Mutating a nanobody against ribosomal protein uL13

The target was large ribosomal subunit protein uL13 from the Parcubacteria group.

Target sequence: MIKIDANNLILGRVATEIATYLLGKHRASYVPYKITGEIVEVNNSEKIVVTGKKMLQKNYYHHTGYPGHLKTIKMKELSKADLLRQAVWNMLPKNKLRVERFKLLKLV

Starting nanobody, numbered sequentially along the chain: QVQLQESGGGLVQAGGSLRLSCAASGSLSSLYLMGWYRQAPGKQREFVAISLDFGPDYAGSVKGRFTISRDNAKNTVYLQMNSLEPEDTAVYYCNVYDNRNEYWGQGTQVTVSA

Folding the sequences together gives this model.
């Protein structure tokens, strides 16, 4: 198990480090088709530093099922913990192991 | 300490629809992942769909036909299954992940007849 204190850490940097541990790339036994990563426990995720504007500009839209109709629904704004989860999720390879690797992440 | 109650399985003709539901109860302070897996006879359990706070994800074989949704007030996840094919016949399992604890339902049978 790897413990990370996210206090005052930059979102992109800490997400990259977490993703490396979840994949197991820090281990000599790493292979891309197996779960070789470690459990990562992150403290103080609400104290991360968010520097990119992209995550704050994201809008979500829902269709009502009627042709040509777009309804703008204000989605839940993501907390810093959710921003970290999203960043880590986006950095994991899009394969059958993504969900199981993501489950190794614990925000305390 | 999380209990899962699955419902909505059954027998349906090809092209038909079913809606599965799974209600989670108990110590529910931080449910982050809710989703569905399935296991056909003689095959390994496979991922179907997952609901994340920042959007859903699907297995390629069901994308466009299945829709996952959740009601956080009821801690319930749904799987709307449209355009069902005989290859979708399996036991469907609810899966819930509570930060580090993983819970599985007992499964509900879905059978799609030609």
């Amino acid at each position: 198990m790897i413990k990370i204190d996210a206090n005052n850490l930059i979102l992109g940097r800490v997400a990259t480090e977490i993703a490396t541990y979840l994949l197991g790339k820090h281990r000599a036994s790493y292979v891309p088709y197996k779960i070789t990563g470690e459990i990562v426990e992150v403290n103080n995720s609400e104290k991360i530093v968010v520097t990119g504007k992209k995550m704050l500009q994201k809008n979500y839209y829902h269709h009502t099922g009627y042709p040509g109709h777009l309804k703008t629904i204000k989605m839940k704004e993501l907390s810093k913990a959710d921003l970290l989860r999203q960043a880590v999720w986006n950095m994991l390879p899009k394969n059958k192991l993504r969900v199981e690797r993501f489950k190794l992440l614990k925000l305390v | 300490q999380v209990q899962l109650q699955e419902s909505g399985g059954g027998l349906v003709q090809a092209g038909g629809s079913l809606r599965l539901s799974c209600a989670a109860s108990g110590s529910l302070s931080s449910l982050y992942l809710m989703g569905w897996y399935r296991q056909a006879p003689g095959k390994q359990r496979e991922f179907v769909a997952i609901s994340l706070d920042f959007g859903p994800d699907y297995a390629g074989s069901v994308k466009g036909r299945f829709t996952i949704s959740r009601d956080n007030a009821k801690n319930t996840v749904y799987l709307q299954m449209n355009s069902l094919e005989p290859e979708d016949t399996a036991v469907y399992y609810c899966n819930v992940y509570d930060n580090r604890n993983e819970y599985w339902g007992q499964g509900t049978q879905v059978t799609v007849s030609a």

All structures and changes in binding described here were computed from predicted interfaces, and none was measured.

The first design changed proline 56 to isoleucine in the binder's CDR2, and it was predicted to hold the target about as tightly as its parent, the starting nanobody. Neither side chain made a lasting contact with the target. Elsewhere, binder Tyr97 traded its packing against target Lys103 for a hydrogen bond to the Leu105 backbone, and binder Asn99 gained a hydrogen bond to target Arg85, with no net benefit. Proline stayed.

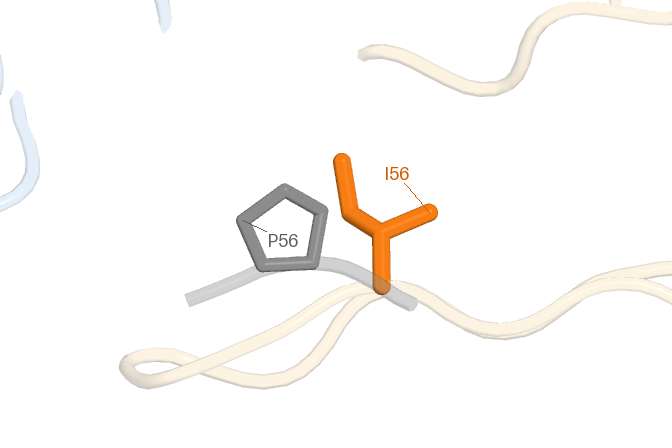
Proline 56 to isoleucine, with the old side chain gray and the new one orange; target residues, blue in close-ups, were too distant to draw here. Only one of the repeated predictions is pictured each time, with dashes for its possible hydrogen bonds; a bond that most other predictions lack is treated as absent in the text.

Mutating arginine 100 to leucine in CDR3 had a neutral influence on predicted binding. The arginine had only grazed target Lys106, whereas the leucine rested against both Ile39 and Lys106. The binder shifted, bringing its Leu31 onto target Arg85 and Leu107 but taking its Tyr32 off Arg85 and its Leu33 off target Lys103. Gains and losses may have cancelled, and the parent was retained.

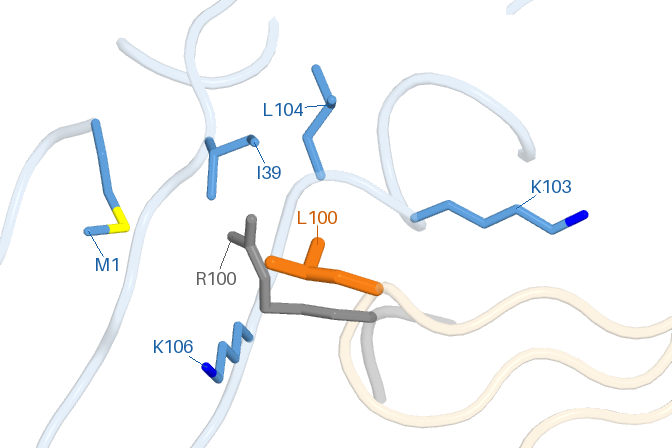
Arginine 100 to leucine, with target Ile39, Lys103 and Lys106.

According to the prediction, the design with tyrosine 97 to leucine in CDR3 bound better than the parent. The tyrosine had lain against target Lys103 and hydrogen-bonded to its backbone. Leucine kept only the packing, while binder Asn99 gained a hydrogen bond to target Arg85. A compact aliphatic group may have suited the hydrocarbon stretch of the lysine better than a ring did. This design became the parent.

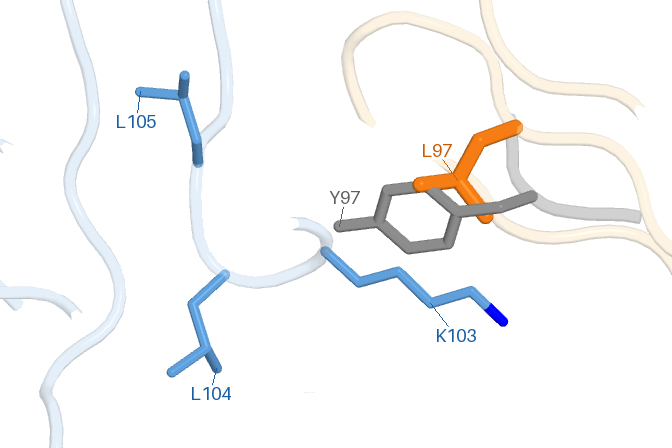
Tyrosine 97 to leucine, with target Lys103, Leu104 and Leu105.

Changing serine 30 to arginine in CDR1 strengthened the modelled interaction. The serine had no stable partner, but the longer arginine formed a salt bridge with target Asp82. That pairing apparently outweighed both the nearby positive charge of target Arg85 and the loss of contacts from binder Leu33 to target Lys103 and from binder Asn99 to the target Leu107 backbone. Arg30 was carried forward.

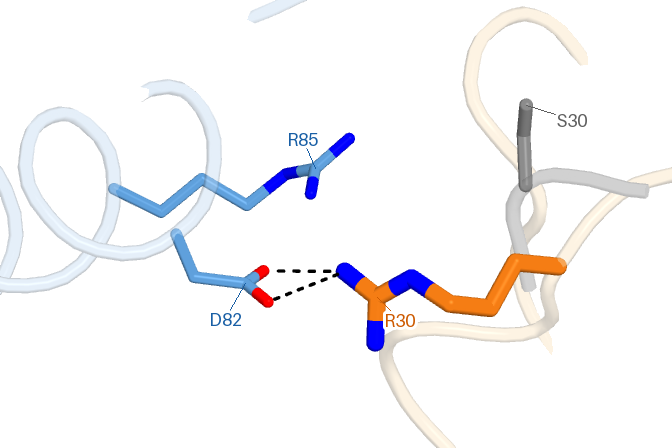
Serine 30 to arginine, with target Asp82 and Arg85.

The computed consequence of aspartate 57 to asparagine, in CDR2, was a large loss in binding. The aspartate had rested on target Trp89, and the mutant could not be placed on the target with confidence. Asparagine is nearly the same size but uncharged, and the parent's contacts did not explain why so modest a change cost so much. The mutation was dropped.

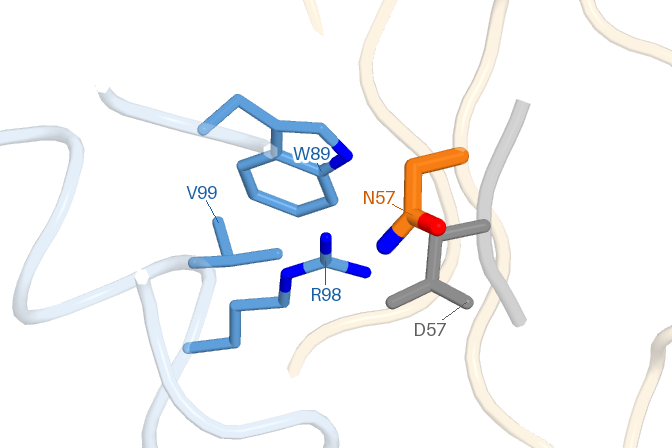
Aspartate 57 to asparagine, with target Trp89, Arg98 and Val99.

After phenylalanine 54 to proline and aspartate 57 to alanine in CDR2, together with leucine 97 to phenylalanine in CDR3, the binder was predicted to hold the target far more loosely than the parent did. Binder Phe54 had covered target Arg85, Gln86 and Trp89, while the other two residues had touched target Trp89 and Lys103. No reliable complex emerged. Proline removes the aromatic ring and constrains the backbone, a plausible cause, but no single mutation could be blamed. None was kept.

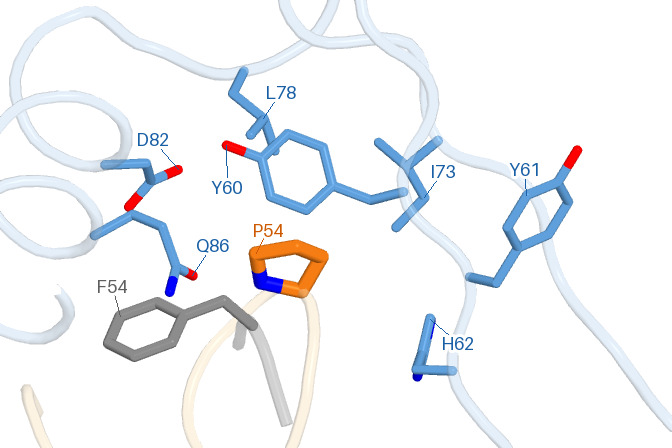
Phenylalanine 54 to proline, with target Tyr60, Leu78, Asp82 and Gln86.

The combination of leucine 31 to isoleucine in CDR1, aspartate 53 to asparagine in CDR2 and asparagine 99 to aspartate in CDR3 favored predicted binding. Position 31 had no persistent contact before or after. Binder Asp53 had sat near the like charge of target Asp82, whereas the neutral asparagine hydrogen-bonded to that residue and packed against it. Binder Asn99 had hydrogen-bonded to target Arg85 and touched Leu107, and the aspartate replaced these contacts with a salt bridge to Arg85. Better charge matching was the likely reason, although this design alone could not divide the credit. All three mutations entered the parent.

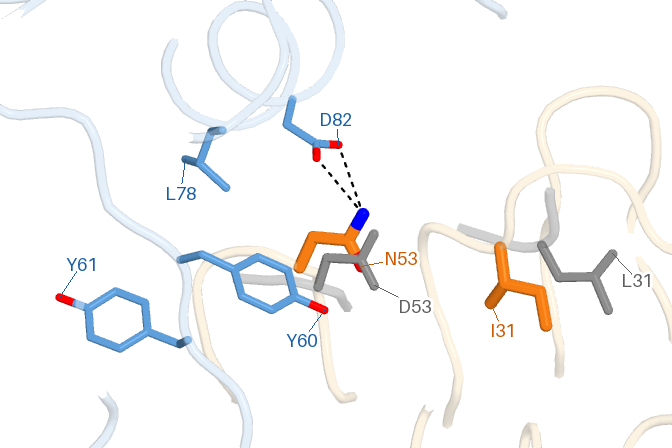
Aspartate 53 to asparagine and leucine 31 to isoleucine, with target Tyr60, Tyr61, Leu78 and Asp82.

In the prediction, the design with aspartate 57 to serine bound about as well as the parent. In this parent, binder Asp57 both lay against target Trp89 and formed a salt bridge with Arg98. Serine kept only the Trp89 contact, and binder Tyr32 came off target Phe102. The negative charge thus seemed dispensable here, making charge loss alone a poor explanation for the earlier asparagine result. Aspartate remained.

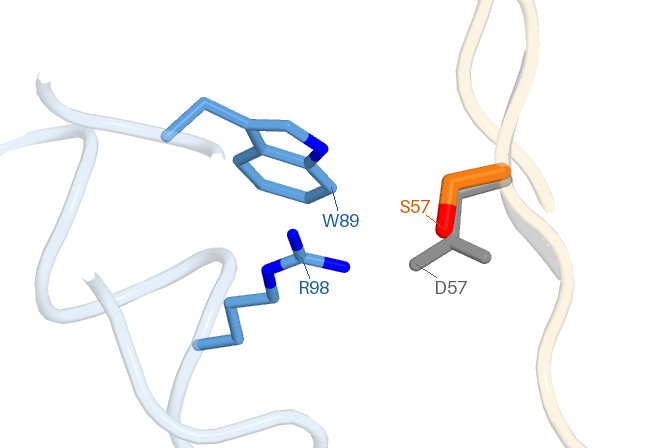
Aspartate 57 to serine, with target Trp89 and Arg98.

Reverting arginine 30 to serine left the modelled interaction essentially unchanged in strength. The binder gave up a hydrogen bond to target Ser79 and the salt bridge with Asp82, but also escaped the like charge of Arg85. Arginine had helped earlier, and perhaps mattered less once binder Asn53 also engaged target Asp82. A mutation's value can depend on its neighbors. The parent kept Arg30.

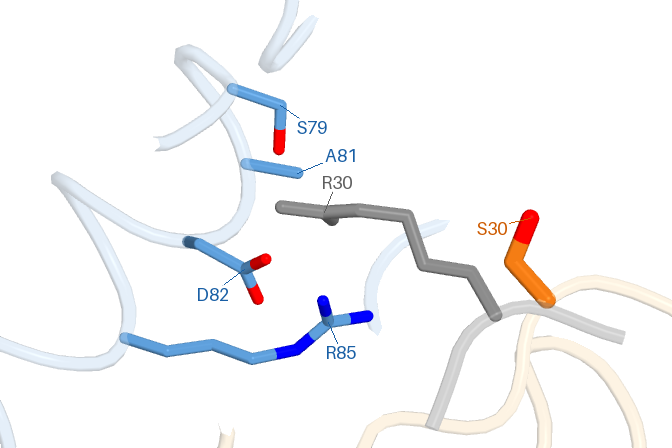
Arginine 30 to serine, with target Ser79, Asp82 and Arg85.

For leucine 52 to tyrosine in CDR2, combined with leucine 97 to glutamate and aspartate 99 to tyrosine in CDR3, the computed result was a large loss. Binder Leu52 had nestled against target Trp89 and Phe102, binder Leu97 against target Lys103, and binder Asp99 had paired with target Arg85. The mutant had no trustworthy placement, so crowding at 52, a charge at 97 and the missing salt bridge were only candidate explanations. The parent stood.

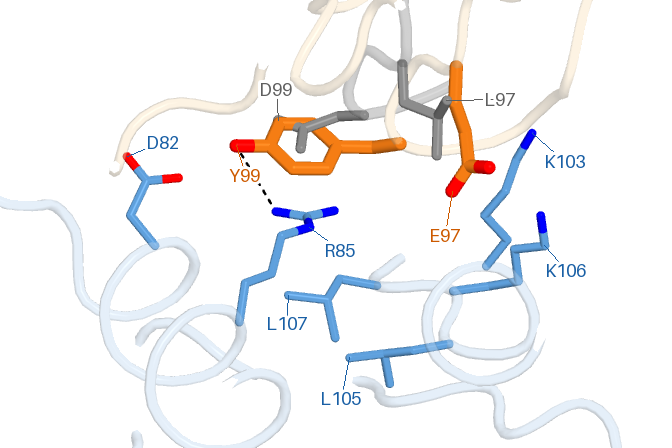
Aspartate 99 to tyrosine and leucine 97 to glutamate, with target Arg85, Lys103 and Leu107.

With leucine 33 to tyrosine in CDR1, isoleucine 50 to glutamate in CDR2 and leucine 97 to tyrosine in CDR3, the binder was expected to grip the target far more loosely than the parent did. The original side chains had made nonpolar contacts: position 33 with target Phe102, 50 with Trp89 and Val99, and 97 with Lys103. No convincing complex was found. Burying glutamate against hydrophobic residues is usually costly, and tyrosine had already fared worse than leucine at 97, but the effects could not be separated. The design was discarded.

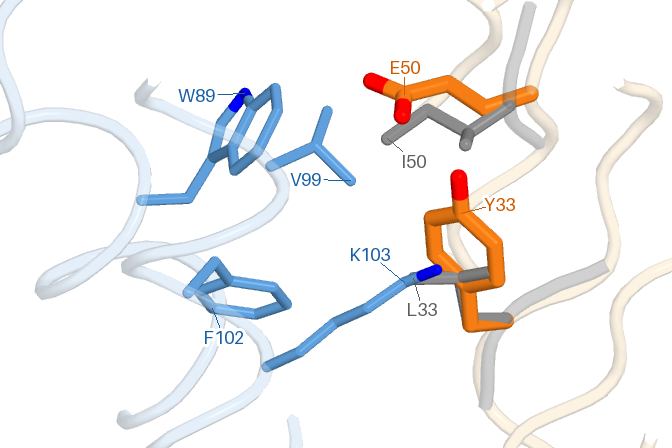
Isoleucine 50 to glutamate and leucine 33 to tyrosine, with target Trp89, Val99, Phe102 and Lys103.

Within CDR2, phenylalanine 54 to lysine, glycine 55 to asparagine and aspartate 57 to arginine together strongly disfavored predicted binding. Binder Phe54 had lain across target Leu78, Arg85, Gln86 and Trp89, the glycine had no regular partner, and binder Asp57 had contacted target Trp89 and Arg98. New positive charges near the target's arginines might have been repelled, but no dependable structure was available to check this. The parent was unchanged.

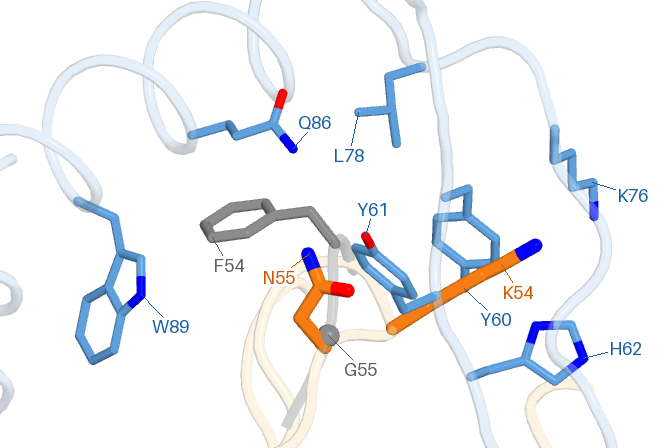
Phenylalanine 54 to lysine and glycine 55 to asparagine, laid onto the parent's pose, with target Tyr60, Leu78, Gln86 and Trp89.

According to the prediction, the design with tyrosine 32 to aspartate in CDR1, plus glycine 55 to tyrosine and aspartate 57 to glycine in CDR2, bound far worse than the parent. It removed the ring that had leaned on target Arg85 and Phe102, added bulk where glycine had no steady contact, and deleted the side chain that had met target Trp89 and Arg98. Its position on the target was uncertain. Lost packing or an altered CDR2 shape could have been responsible, and the mutations were dropped.

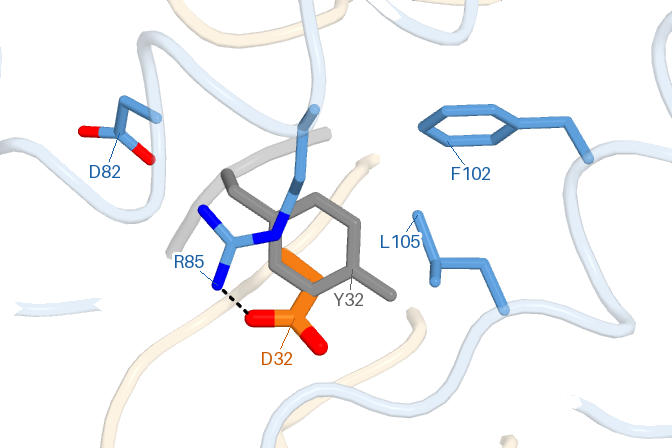
Tyrosine 32 to aspartate, with target Asp82, Arg85, Phe102 and Leu105.

Phenylalanine 54 to valine, made alone, brought a large loss in computed binding. Where the ring had spanned target Leu78, Arg85, Gln86 and Trp89, valine reached only Gln86. The binder moved, and its Asn53 lost hold of target Asp82. Since valine is also hydrophobic, the position seemed to need the reach and flat face of the ring, which may also have kept its neighbor in place. Phe54 stayed.

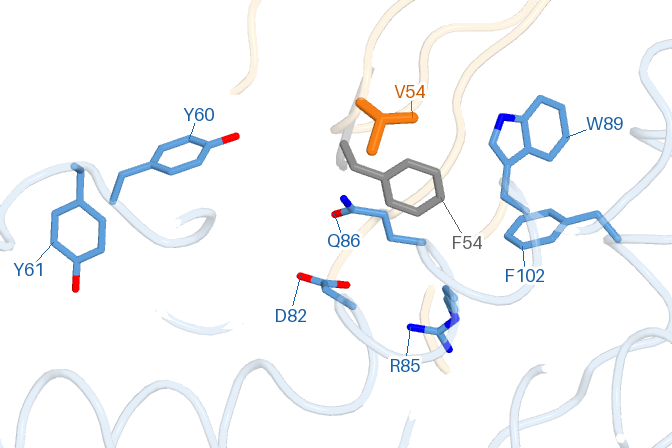
Phenylalanine 54 to valine, with target Asp82, Arg85, Gln86 and Trp89.

After isoleucine 50 to tryptophan, the binder's predicted hold was far looser than the parent's. Tryptophan kept the contacts with target Trp89 and Val99 and added Phe102 and Lys103. However, binder Tyr32 and Leu33 both lost target Phe102, and binder Asp57 lost its salt bridge with target Arg98. The bulky ring probably gained its contacts by displacing well-fitted neighbors, so isoleucine was retained.

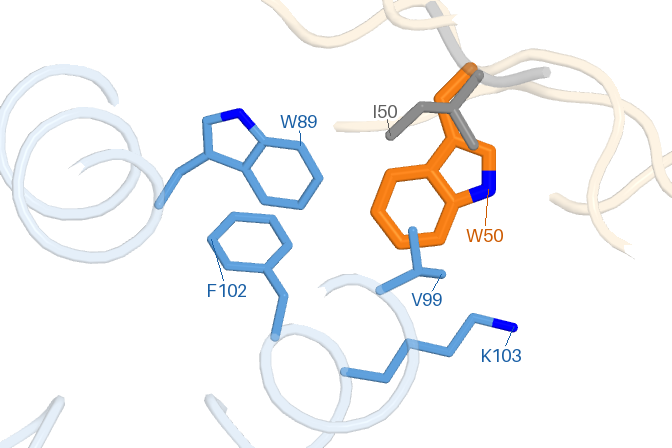
Isoleucine 50 to tryptophan, with target Trp89, Val99, Phe102 and Lys103.

Mutating leucine 97 to methionine had little influence on predicted binding. The binder shifted, but methionine lay against target Lys103 as leucine had. This fitted the idea that a medium-sized, nonaromatic hydrophobic side chain was enough there. The parent kept leucine.

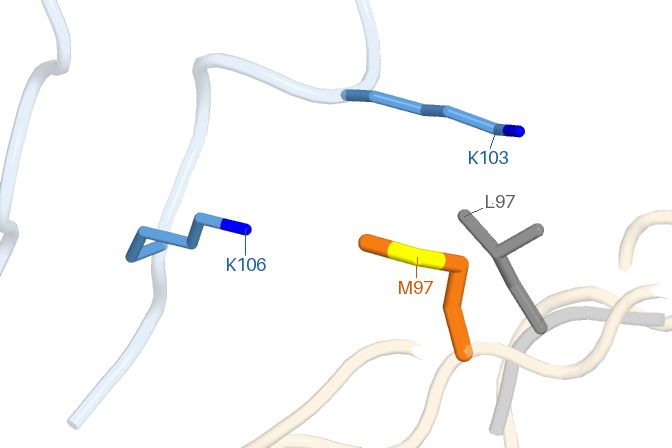
Leucine 97 to methionine, with target Lys103 and Lys106.

The design combining tyrosine 32 to phenylalanine, phenylalanine 54 to glutamate and proline 56 to histidine was predicted to bind far worse than the parent. In the parent, Tyr32 had touched target Arg85 and Phe102, the ring at 54 had covered the patch around target Gln86 and Trp89, and the proline had no lasting contact. The mutant gave no credible arrangement. Given the valine result, losing Phe54 was the leading suspect, although it was not isolated here. Nothing was carried forward.

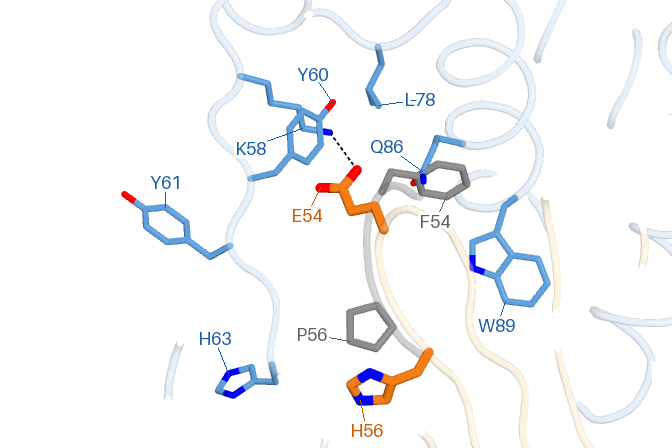
Phenylalanine 54 to glutamate and proline 56 to histidine, with target Tyr60, Leu78, Gln86 and Trp89.

Reverting asparagine 53 to aspartate weakened the modelled interaction. The hydrogen bond and packing with target Asp82 disappeared, leaving two negative side chains close together. This isolated one part of the earlier triple mutation at 31, 53 and 99, and supported the inference that the neutral amide had contributed to that gain. Asn53 stayed.

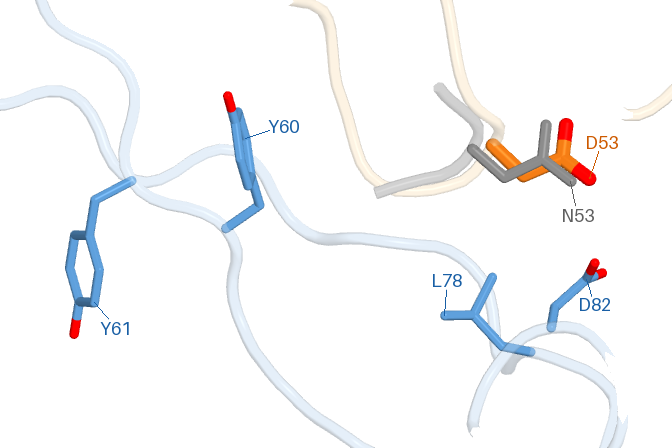
Asparagine 53 to aspartate, with target Tyr60, Tyr61, Leu78 and Asp82.

The computed consequence of tyrosine 32 to phenylalanine, isoleucine 50 to phenylalanine and glycine 55 to aspartate was a loss in binding. Binder Phe32 preserved the contacts with target Arg85 and Phe102, the ring at 50 kept target Val99 but lost Trp89, and the new aspartate hydrogen-bonded to target Gln86. The binder repositioned, bringing its Leu33, Phe47 and Leu52 onto target Trp89, Lys96 and Gln86, respectively. Meanwhile, its Asn53 left target Asp82 and its Phe54 left target Arg85. The new contacts apparently did not repay these losses, and the parent was retained.

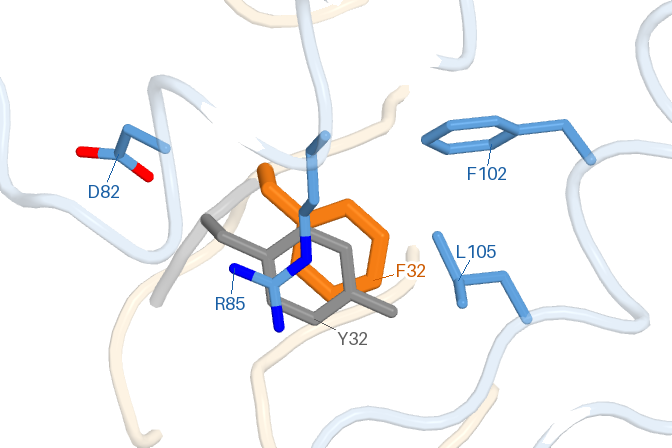
Tyrosine 32 to phenylalanine, with target Asp82, Arg85, Phe102 and Leu105.

The best design overall carried serine 30 to arginine, leucine 31 to isoleucine, aspartate 53 to asparagine, tyrosine 97 to leucine and asparagine 99 to aspartate. It was predicted to bind far better than the starting nanobody, with moderate confidence in the modelled interface.

Final sequence: QVQLQESGGGLVQAGGSLRLSCAASGSLSRIYLMGWYRQAPGKQREFVAISLNFGPDYAGSVKGRFTISRDNAKNTVYLQMNSLEPEDTAVYYCNVLDDRNEYWGQGTQVTVSA

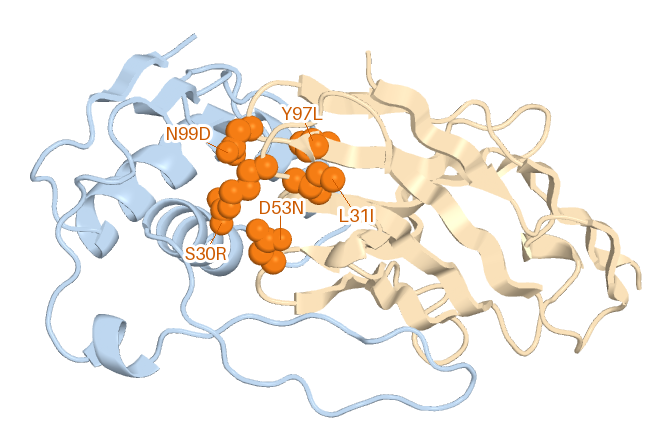
The whole final complex, with the target pale blue, the binder pale orange and the side chains that differ from the start as orange spheres.

Taken together, the predictions favored a binder that fitted closely against the hydrophobic surface of target Trp89, Val99 and Phe102. On the binder, that meant a phenylalanine ring at 54, aliphatic side chains at 33, 50 and 52, and probably an aromatic residue at 32, although only 50 and 54 were tested singly. Leucine or methionine at 97 suited target Lys103. Binder Tyr37, Phe47, Asn95 and Glu102 also contacted the target between Val99 and Lys103, but were never varied.

Around that core, the predictions favored matched polar groups: a neutral amide at binder position 53 facing target Asp82 and, less certainly, an aspartate at 99 facing target Arg85. Binder Arg30 helped in one parent and was dispensable in a later one, positions 56 and 100 each tolerated a hydrophobic replacement, and position 57 accepted serine although asparagine had fared badly in an earlier parent. The changes to avoid were shrinking binder Phe54, putting a bulky ring at 50, placing a negative charge at 53 and, judging only from combined mutations, introducing charges into the hydrophobic core.